Student: The target is a bacterial carrier domain-containing protein: MDAALVQTTLVEVLQNIQATSELECPPLGGATKPIEELPKFDSKIWPVAIGMLGAKLGISIANDVNIFRQDDSSIALTIDEIVAKVVALVEAQAVVEPKQASAQ

The starting minibinder is: GPLSEEEEKIVRRYSQAREFGSEPGFEEYAEKFKEYYLAIKARYPGLLSAEEIRVAVLEELFLDIAEEIRAEQQ

Predicted starting complex, target first:
Amino acid sequence: MDAALVQTTLVEVLQNIQATSELECPPLGGATKPIEELPKFDSKIWPVAIGMLGAKLGISIANDVNIFRQDDSSIALTIDEIVAKVVALVEAQAVVEPKQASAQ
Amino acid sequence: GPLSEEEEKIVRRYSQAREFGSEPGFEEYAEKFKEYYLAIKARYPGLLSAEEIRVAVLEELFLDIAEEIRAEQQ
Repeated sequence: MDAALVQTTLVEVLQNIQATSELECPPLGGATKPIEELPKFDSKIWPVAIGMLGAKLGISIANDVNIFRQDDSSIALTIDEIVAKVVALVEAQAVVEPKQASAQ
Repeated sequence: GPLSEEEEKIVRRYSQAREFGSEPGFEEYAEKFKEYYLAIKARYPGLLSAEEIRVAVLEELFLDIAEEIRAEQQ
């Protein structure tokens, strides 16, 4: 899975969530921390964002996988770090079907 | 029960999302997830995979959350 595709898709998902909720969406770059910088982006919306991202990428990201924070921590991740975490999840799933990895 | 083993795992993992349960009201959304899952499955019997149902449920929850957010701004 191409990291640029993951980033573009994540940005689209976050923008759609903010727009549907009638909230501002600041410019989203690699250094942006969504849980700190998106208004009203509370933890109850995180599984929604994760599910929409997975659906658009054609992968399944489990409901209890938090891509927005470091594991077992209150430390927020940047978009660059979130993208890296998602790429790792895709590559782990691709072990079952290696020819379908991000090169598609 | 009315859910397959795969579907039970999906519902259980939403309910066990401890990192998402730190804010007030998350338990209510965990219960809604299961309710919506059962409802969508029953409405479309045999027509949707477990993953398709999960995505549809998340879309329904999103509409609820977005409406709540919009109402708070008024």

Tutor: All structures and outcomes here are computed predictions, and none is measured.

Student: The binder's Phe20 rests against the target's Trp46, Asp64 and Asn66. What does Phe20→Gln do to predicted affinity?

Tutor: It holds steady, so the parent sequence stays. Gln20 finds no lasting partner, and the binder shifts. Its Arg13 loses a salt bridge to target Asp64 while its Glu23 gains one to target Arg69, which may compensate.

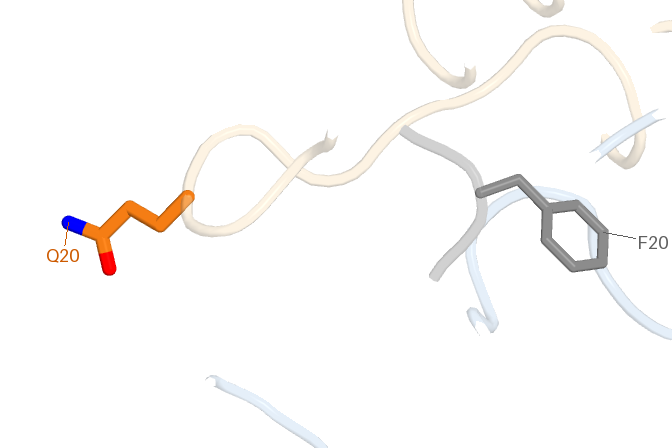
Phe20→Gln, with the old binder overlaid on the new pose: old side chains are gray, new ones orange and target residues blue, though none is close enough to appear here. Throughout, dashed lines are the polar contacts of just the one model drawn; the discussion ignores those that don't recur across predictions.

Student: Binder Arg70 touches the target's Ser21 and Glu22 and hydrogen-bonds to its Thr20 backbone. Is Arg70→Lys beneficial?

Tutor: No, it is predicted to be inconsequential and is not kept. Lysine retains the positive charge and lies against the same serine and glutamate, so the lost hydrogen bond seems dispensable.

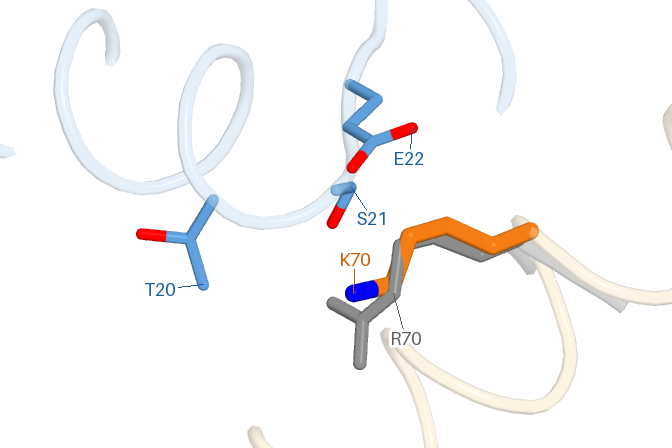
Arg70→Lys beside target Thr20, Ser21 and Glu22.

Student: Binder Arg13 touches target Ala62 and pairs with target Asp64, while binder Val55 meets target Ala55. With Arg13→Val and Val55→Met, does the binder hold on differently?

Tutor: Yes, its predicted hold loosens. Val13 touches target Asn63, Met55 only grazes the alanine, and binder Glu51 loses its hydrogen bond to target Ser60. Either change could be responsible, and both are dropped.

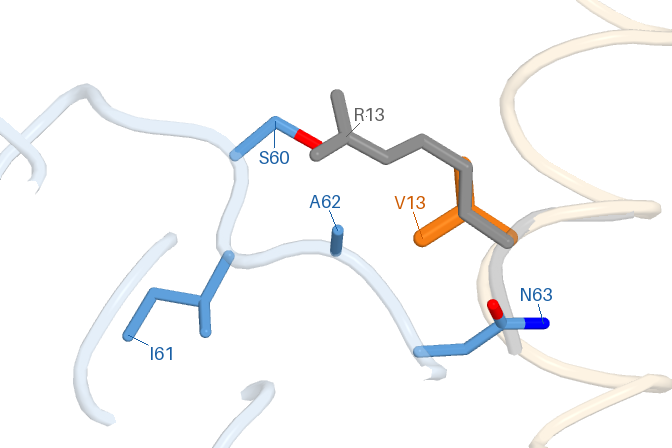
Arg13→Val, with the old binder overlaid on the new pose, near target Ser60, Ile61, Ala62 and Asn63.

Student: Next to that arginine in the first helix, binder Tyr14 contacts the target's Pro47 and Asn63. Verdict on Arg13→Phe with Tyr14→Phe?

Tutor: Detrimental in the prediction. Both rings reach target Pro47, but the salt bridge goes, as do the hydrogen bonds from the binder's Glu51 and Arg54. The added nonpolar contact may not repay those polar losses.

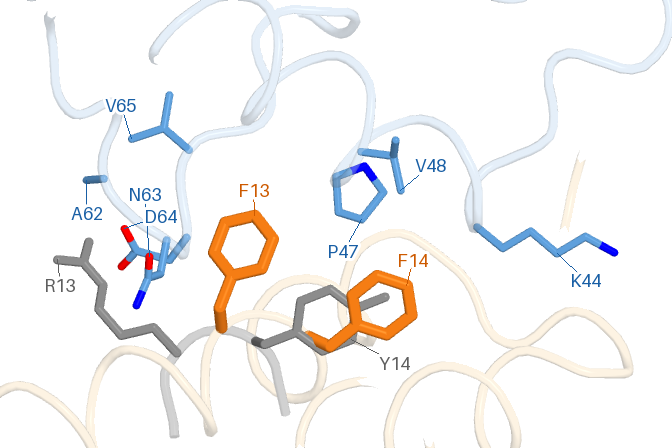
Arg13→Phe and Tyr14→Phe among target residues including Pro47, Asn63 and Asp64.

Student: In the third helix, binder Arg54 hydrogen-bonds to the target's Asn63 and Ile61 backbone, and binder Glu72 forms a salt bridge with target Lys40. How does affinity respond to Arg54→Val plus Glu72→Gly?

Tutor: Predicted affinity falls. Neither new residue keeps a stable contact, and the binder moves. The original pair plausibly anchors distant parts of this helix, though their effects cannot be separated here.

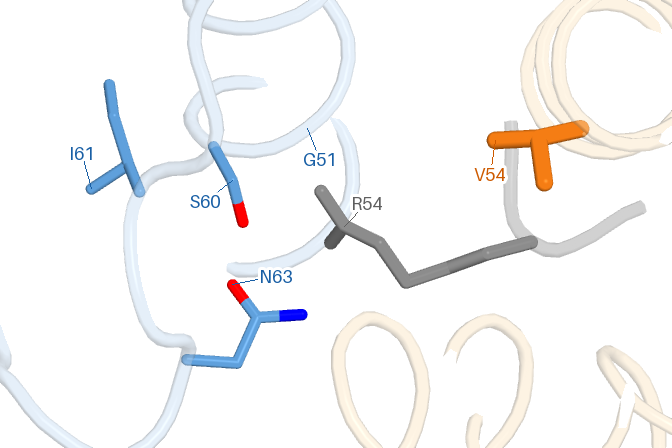
Arg54→Val with target Gly51, Ser60, Ile61 and Asn63.

Student: Binder Ala66 sits against the target's Thr20 and Ser21. Does Ala66→Ser help engagement?

Tutor: No, it makes little predicted difference, so alanine stays. Serine keeps the same neighbours, probably because it is small enough for the same space, and binder Ile69 picks up contact with target Lys40.

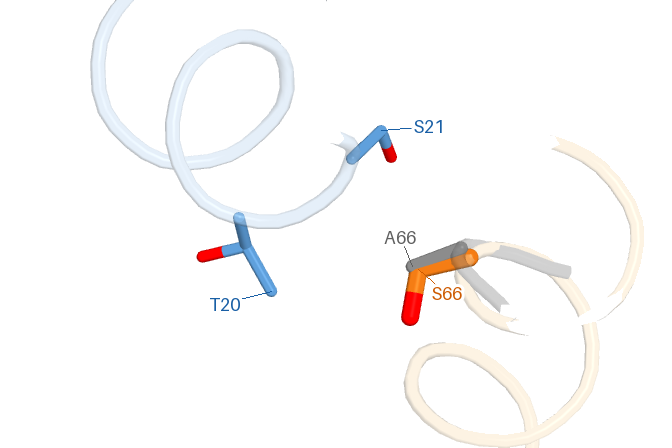
Ala66→Ser against target Thr20 and Ser21.

Student: Glu23, in a binder loop, lies near the target's similarly charged Asp42 and hydrogen-bonds to its Ser43 side chain and backbone. Does Glu23→His alter the binder's grip?

Tutor: Yes, the modelled grip weakens. Histidine touches the target's Asp42 and Lys44 but makes no hydrogen bonds to its Ser43. Those bonds may be worth more than relief from charge repulsion.

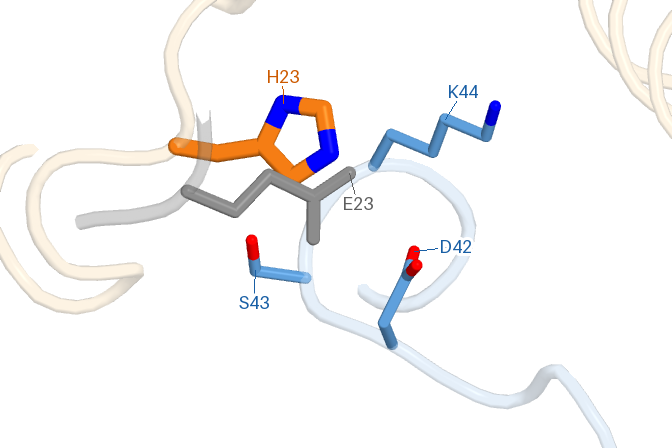
Glu23→His alongside target Asp42, Ser43 and Lys44.

Student: Binder Glu68, in the third helix, forms a salt bridge with target Lys44. Verdict on Glu68→Trp?

Tutor: Predicted to be detrimental. Tryptophan lies against the lysine but cannot balance its charge, and binder Glu23 loses its bond to the target's Ser43 backbone. Bulk seems a poor substitute for those interactions.

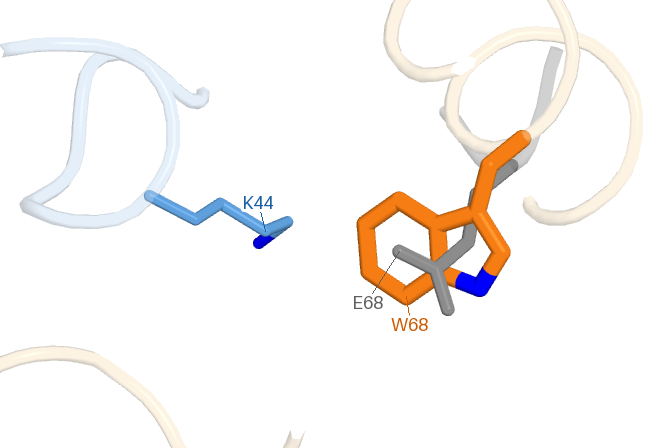
Glu68→Trp next to target Lys44.

Student: Back at binder Arg13, which touches target Ala62 and bridges to target Asp64, how does Arg13→Glu affect affinity?

Tutor: Predicted affinity rises, and this mutant becomes the parent sequence. Glu13 still touches target Asp64, now putting like charges together where there was a salt bridge. That would ordinarily be unfavorable, so the contacts do not explain the gain.

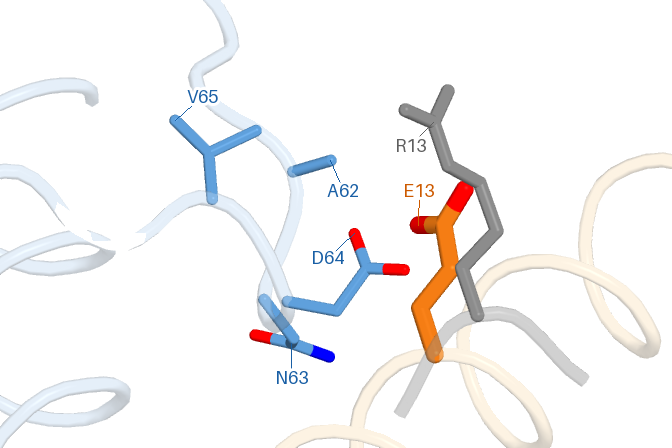
Arg13→Glu near target Ala62, Asn63, Asp64 and Val65.

Student: Binder Ile65 leans on the target's Lys44 and Ile45, and binder Arg70 on its stretch from Thr20 to Glu22. Can Ile65→Phe with Arg70→Gly be called beneficial?

Tutor: No, the pair is computed to be detrimental. Phe65 keeps the same partners, Gly70 loses touch, and binder Phe62 parts from target Ile45. The larger ring might crowd its neighbour, or glycine might cost both contact and helix stability.

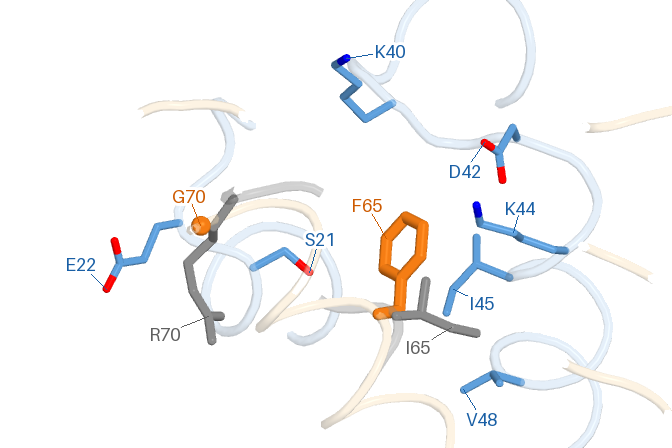
Ile65→Phe and Arg70→Gly with target residues including Ser21, Glu22, Lys44 and Ile45.

Student: Gln73, near the binder's end, has no lasting target contact. Does Gln73→Asn make the binder hold on any differently?

Tutor: Not really; the predicted hold is as before, and glutamine stays. Asparagine only brushes the target's Glu22 and Leu23, which suggests a peripheral position.

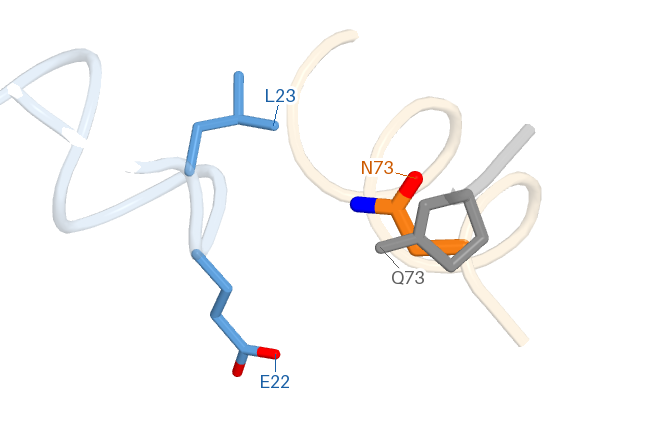
Gln73→Asn beside target Glu22 and Leu23.

Student: Binder Ala17 lightly touches the target's Pro47, Asn63 and Asp64. What happens to affinity with Ala17→Gly?

Tutor: Predicted affinity drops. Glycine no longer reaches the proline, and binder Glu23 loses contact with target Asp42 and its bond to the target's Ser43 backbone. Glycine's flexibility may loosen the first helix and the loop after it.

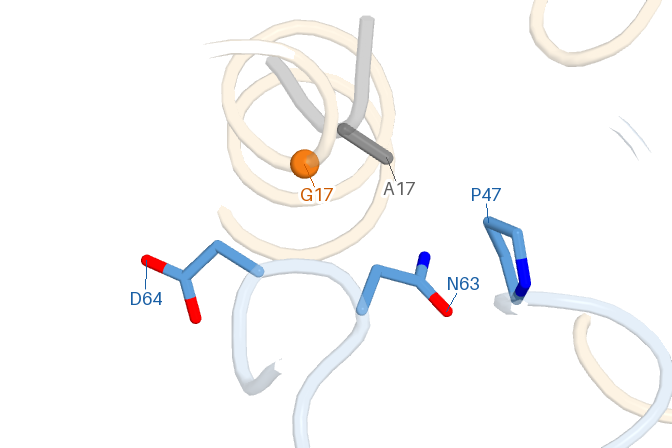
Ala17→Gly facing target Pro47, Asn63 and Asp64.

Student: In the parent sequence, binder Glu23 still hydrogen-bonds to target Ser43, beside target Asp42. Is Glu23→Pro an improvement?

Tutor: No, it is predicted to be harmful. Like histidine, proline touches the target's Asp42 and Lys44 without bonding to the serine, again suggesting that those hydrogen bonds matter in this setting.

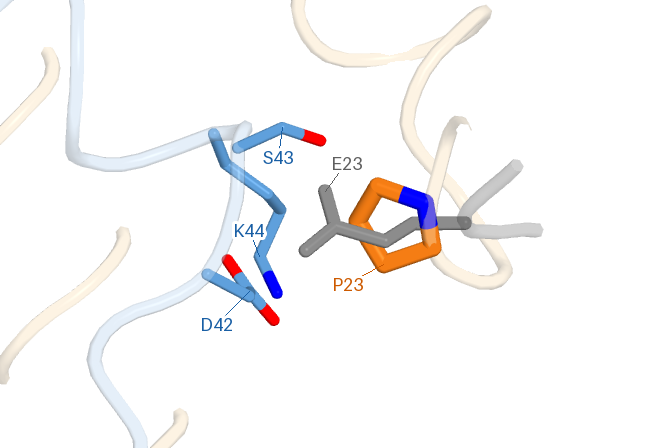
Glu23→Pro with target Asp42, Ser43 and Lys44.

Student: In the first helix, binder Gln16 grazes target Asp64, and binder Arg18 has no regular target partner. Do Gln16→Asn and Arg18→Leu affect the hold?

Tutor: Yes, the binder is predicted to hold on better, and both join Glu13 in the parent sequence. Asn16 hydrogen-bonds to target Asp64, and Leu18 lies against target Lys44. That lysine also gains a salt bridge from binder Glu23 and a hydrogen bond to its backbone from binder Tyr14. These gains apparently outweigh contacts lost by the binder's Phe26 and Val55, but neither change can take sole credit.

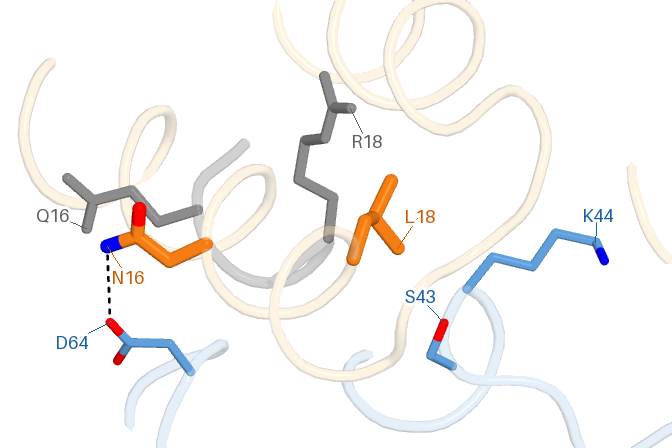
Gln16→Asn and Arg18→Leu near target Ser43, Lys44 and Asp64.

Student: Binder Gly21 skims the target's Ser43, Trp46 and Arg69, while binder Tyr29, in the second helix, rests on target Lys44. Verdict on Gly21→Lys with Tyr29→Phe?

Tutor: Strongly detrimental, by prediction. The binder repositions, leaving Lys21 without a steady partner and Phe29 against the target's Pro47, Val48 and Asn63. A long, positive side chain may not fit where glycine sat, though losing the tyrosine hydroxyl could also matter.

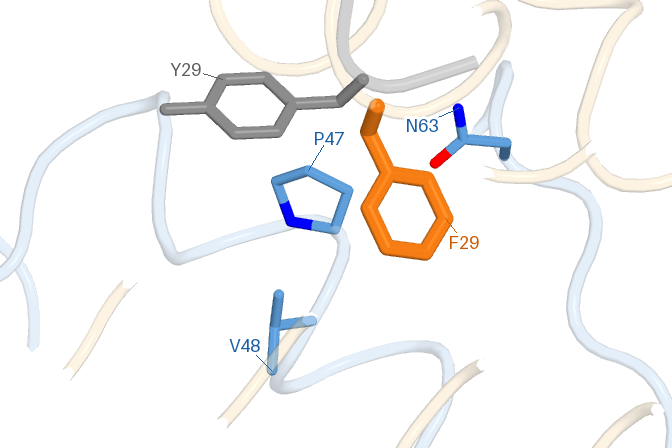
Tyr29→Phe, with the old binder overlaid on the new pose, beside target Pro47, Val48 and Asn63.

Student: Binder Tyr14 now bonds to the target's Lys44 backbone and touches its Pro47 and Asn63. What does Tyr14→Phe alone do to affinity?

Tutor: Predicted affinity stays level, and tyrosine is retained. Phenylalanine gives up the hydrogen bond but keeps the other contacts, while binder Val55 regains target Ala55. The ring seems to matter more than its hydroxyl.

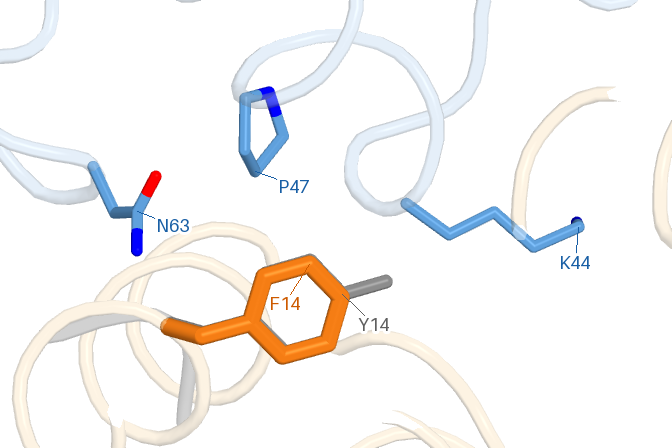
Tyr14→Phe among target Lys44, Pro47 and Asn63.

Student: Binder Phe20 now just brushes the target's Asp64 and Arg69, and binder Glu23 bonds to the target's Ser43 and Lys44. Is Phe20→Gln with Glu23→Pro beneficial?

Tutor: No, it is neutral in the prediction, so the parent sequence stands. Pro23 merely touches target Lys44, but Gln20 hydrogen-bonds to the target's Asn66 and Asp64 backbone and, through its own backbone, to target Arg69. These bonds may offset the cost proline carried alone, although the parent sequence also differs now.

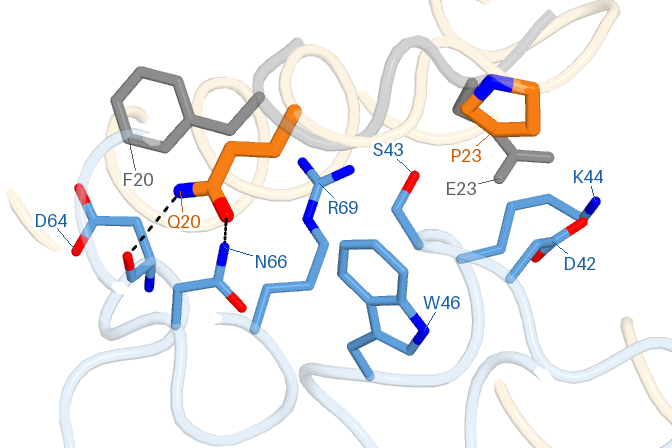
Phe20→Gln and Glu23→Pro with target residues including Ser43, Lys44, Asp64, Asn66 and Arg69.

Student: Which design is best overall?

Tutor: The one carrying Arg13→Glu, Gln16→Asn and Arg18→Leu, which has a confidently modelled interface and is predicted to be far better than the start: GPLSEEEEKIVREYSNALEFGSEPGFEEYAEKFKEYYLAIKARYPGLLSAEEIRVAVLEELFLDIAEEIRAEQQ

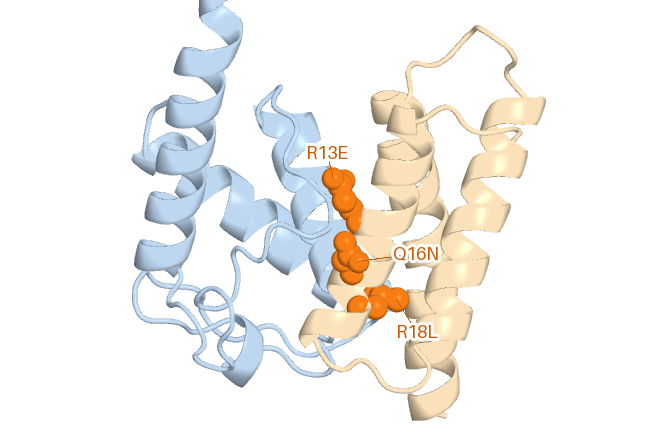
The whole final complex, with the target pale blue, the binder pale orange and side chains that differ from the start as orange spheres.

Student: So what does this target want from a binder?

Tutor: The predictions favor a nonpolar face on the third helix, flanked by polar anchors. Binder Phe62 sits among the target's Ile17, Thr20, Ile45, Val48 and Met52, supported by the binder's Leu58, Ile65 and Ile69, though none of these is changed on its own. On one side, the binder's Glu51 and Arg54 hydrogen-bond to the target loop from Ser60 to Asn63. On the other, binder Glu72 pairs with target Lys40.

Along the binder's first helix, they favor glutamate over arginine at 13, an aromatic ring at 14, alanine over glycine at 17, and Asn16 together with Leu18, reaching the target's Asp64 and Lys44. In the binder's loop, they favor Glu23, whose carboxylate can accept hydrogen bonds around target Ser43. Serine at 66, lysine at 70 and asparagine at 73 are tolerated in the binder without predicted gain.

They argue against replacing binder Glu23 with histidine or proline alone, and against tryptophan at 68. Paired changes in the binder also fare worse when they put a nonpolar residue at 13, strip Arg54 and Glu72, or combine Phe65 with Gly70. The largest predicted loss comes from Lys21 together with Phe29.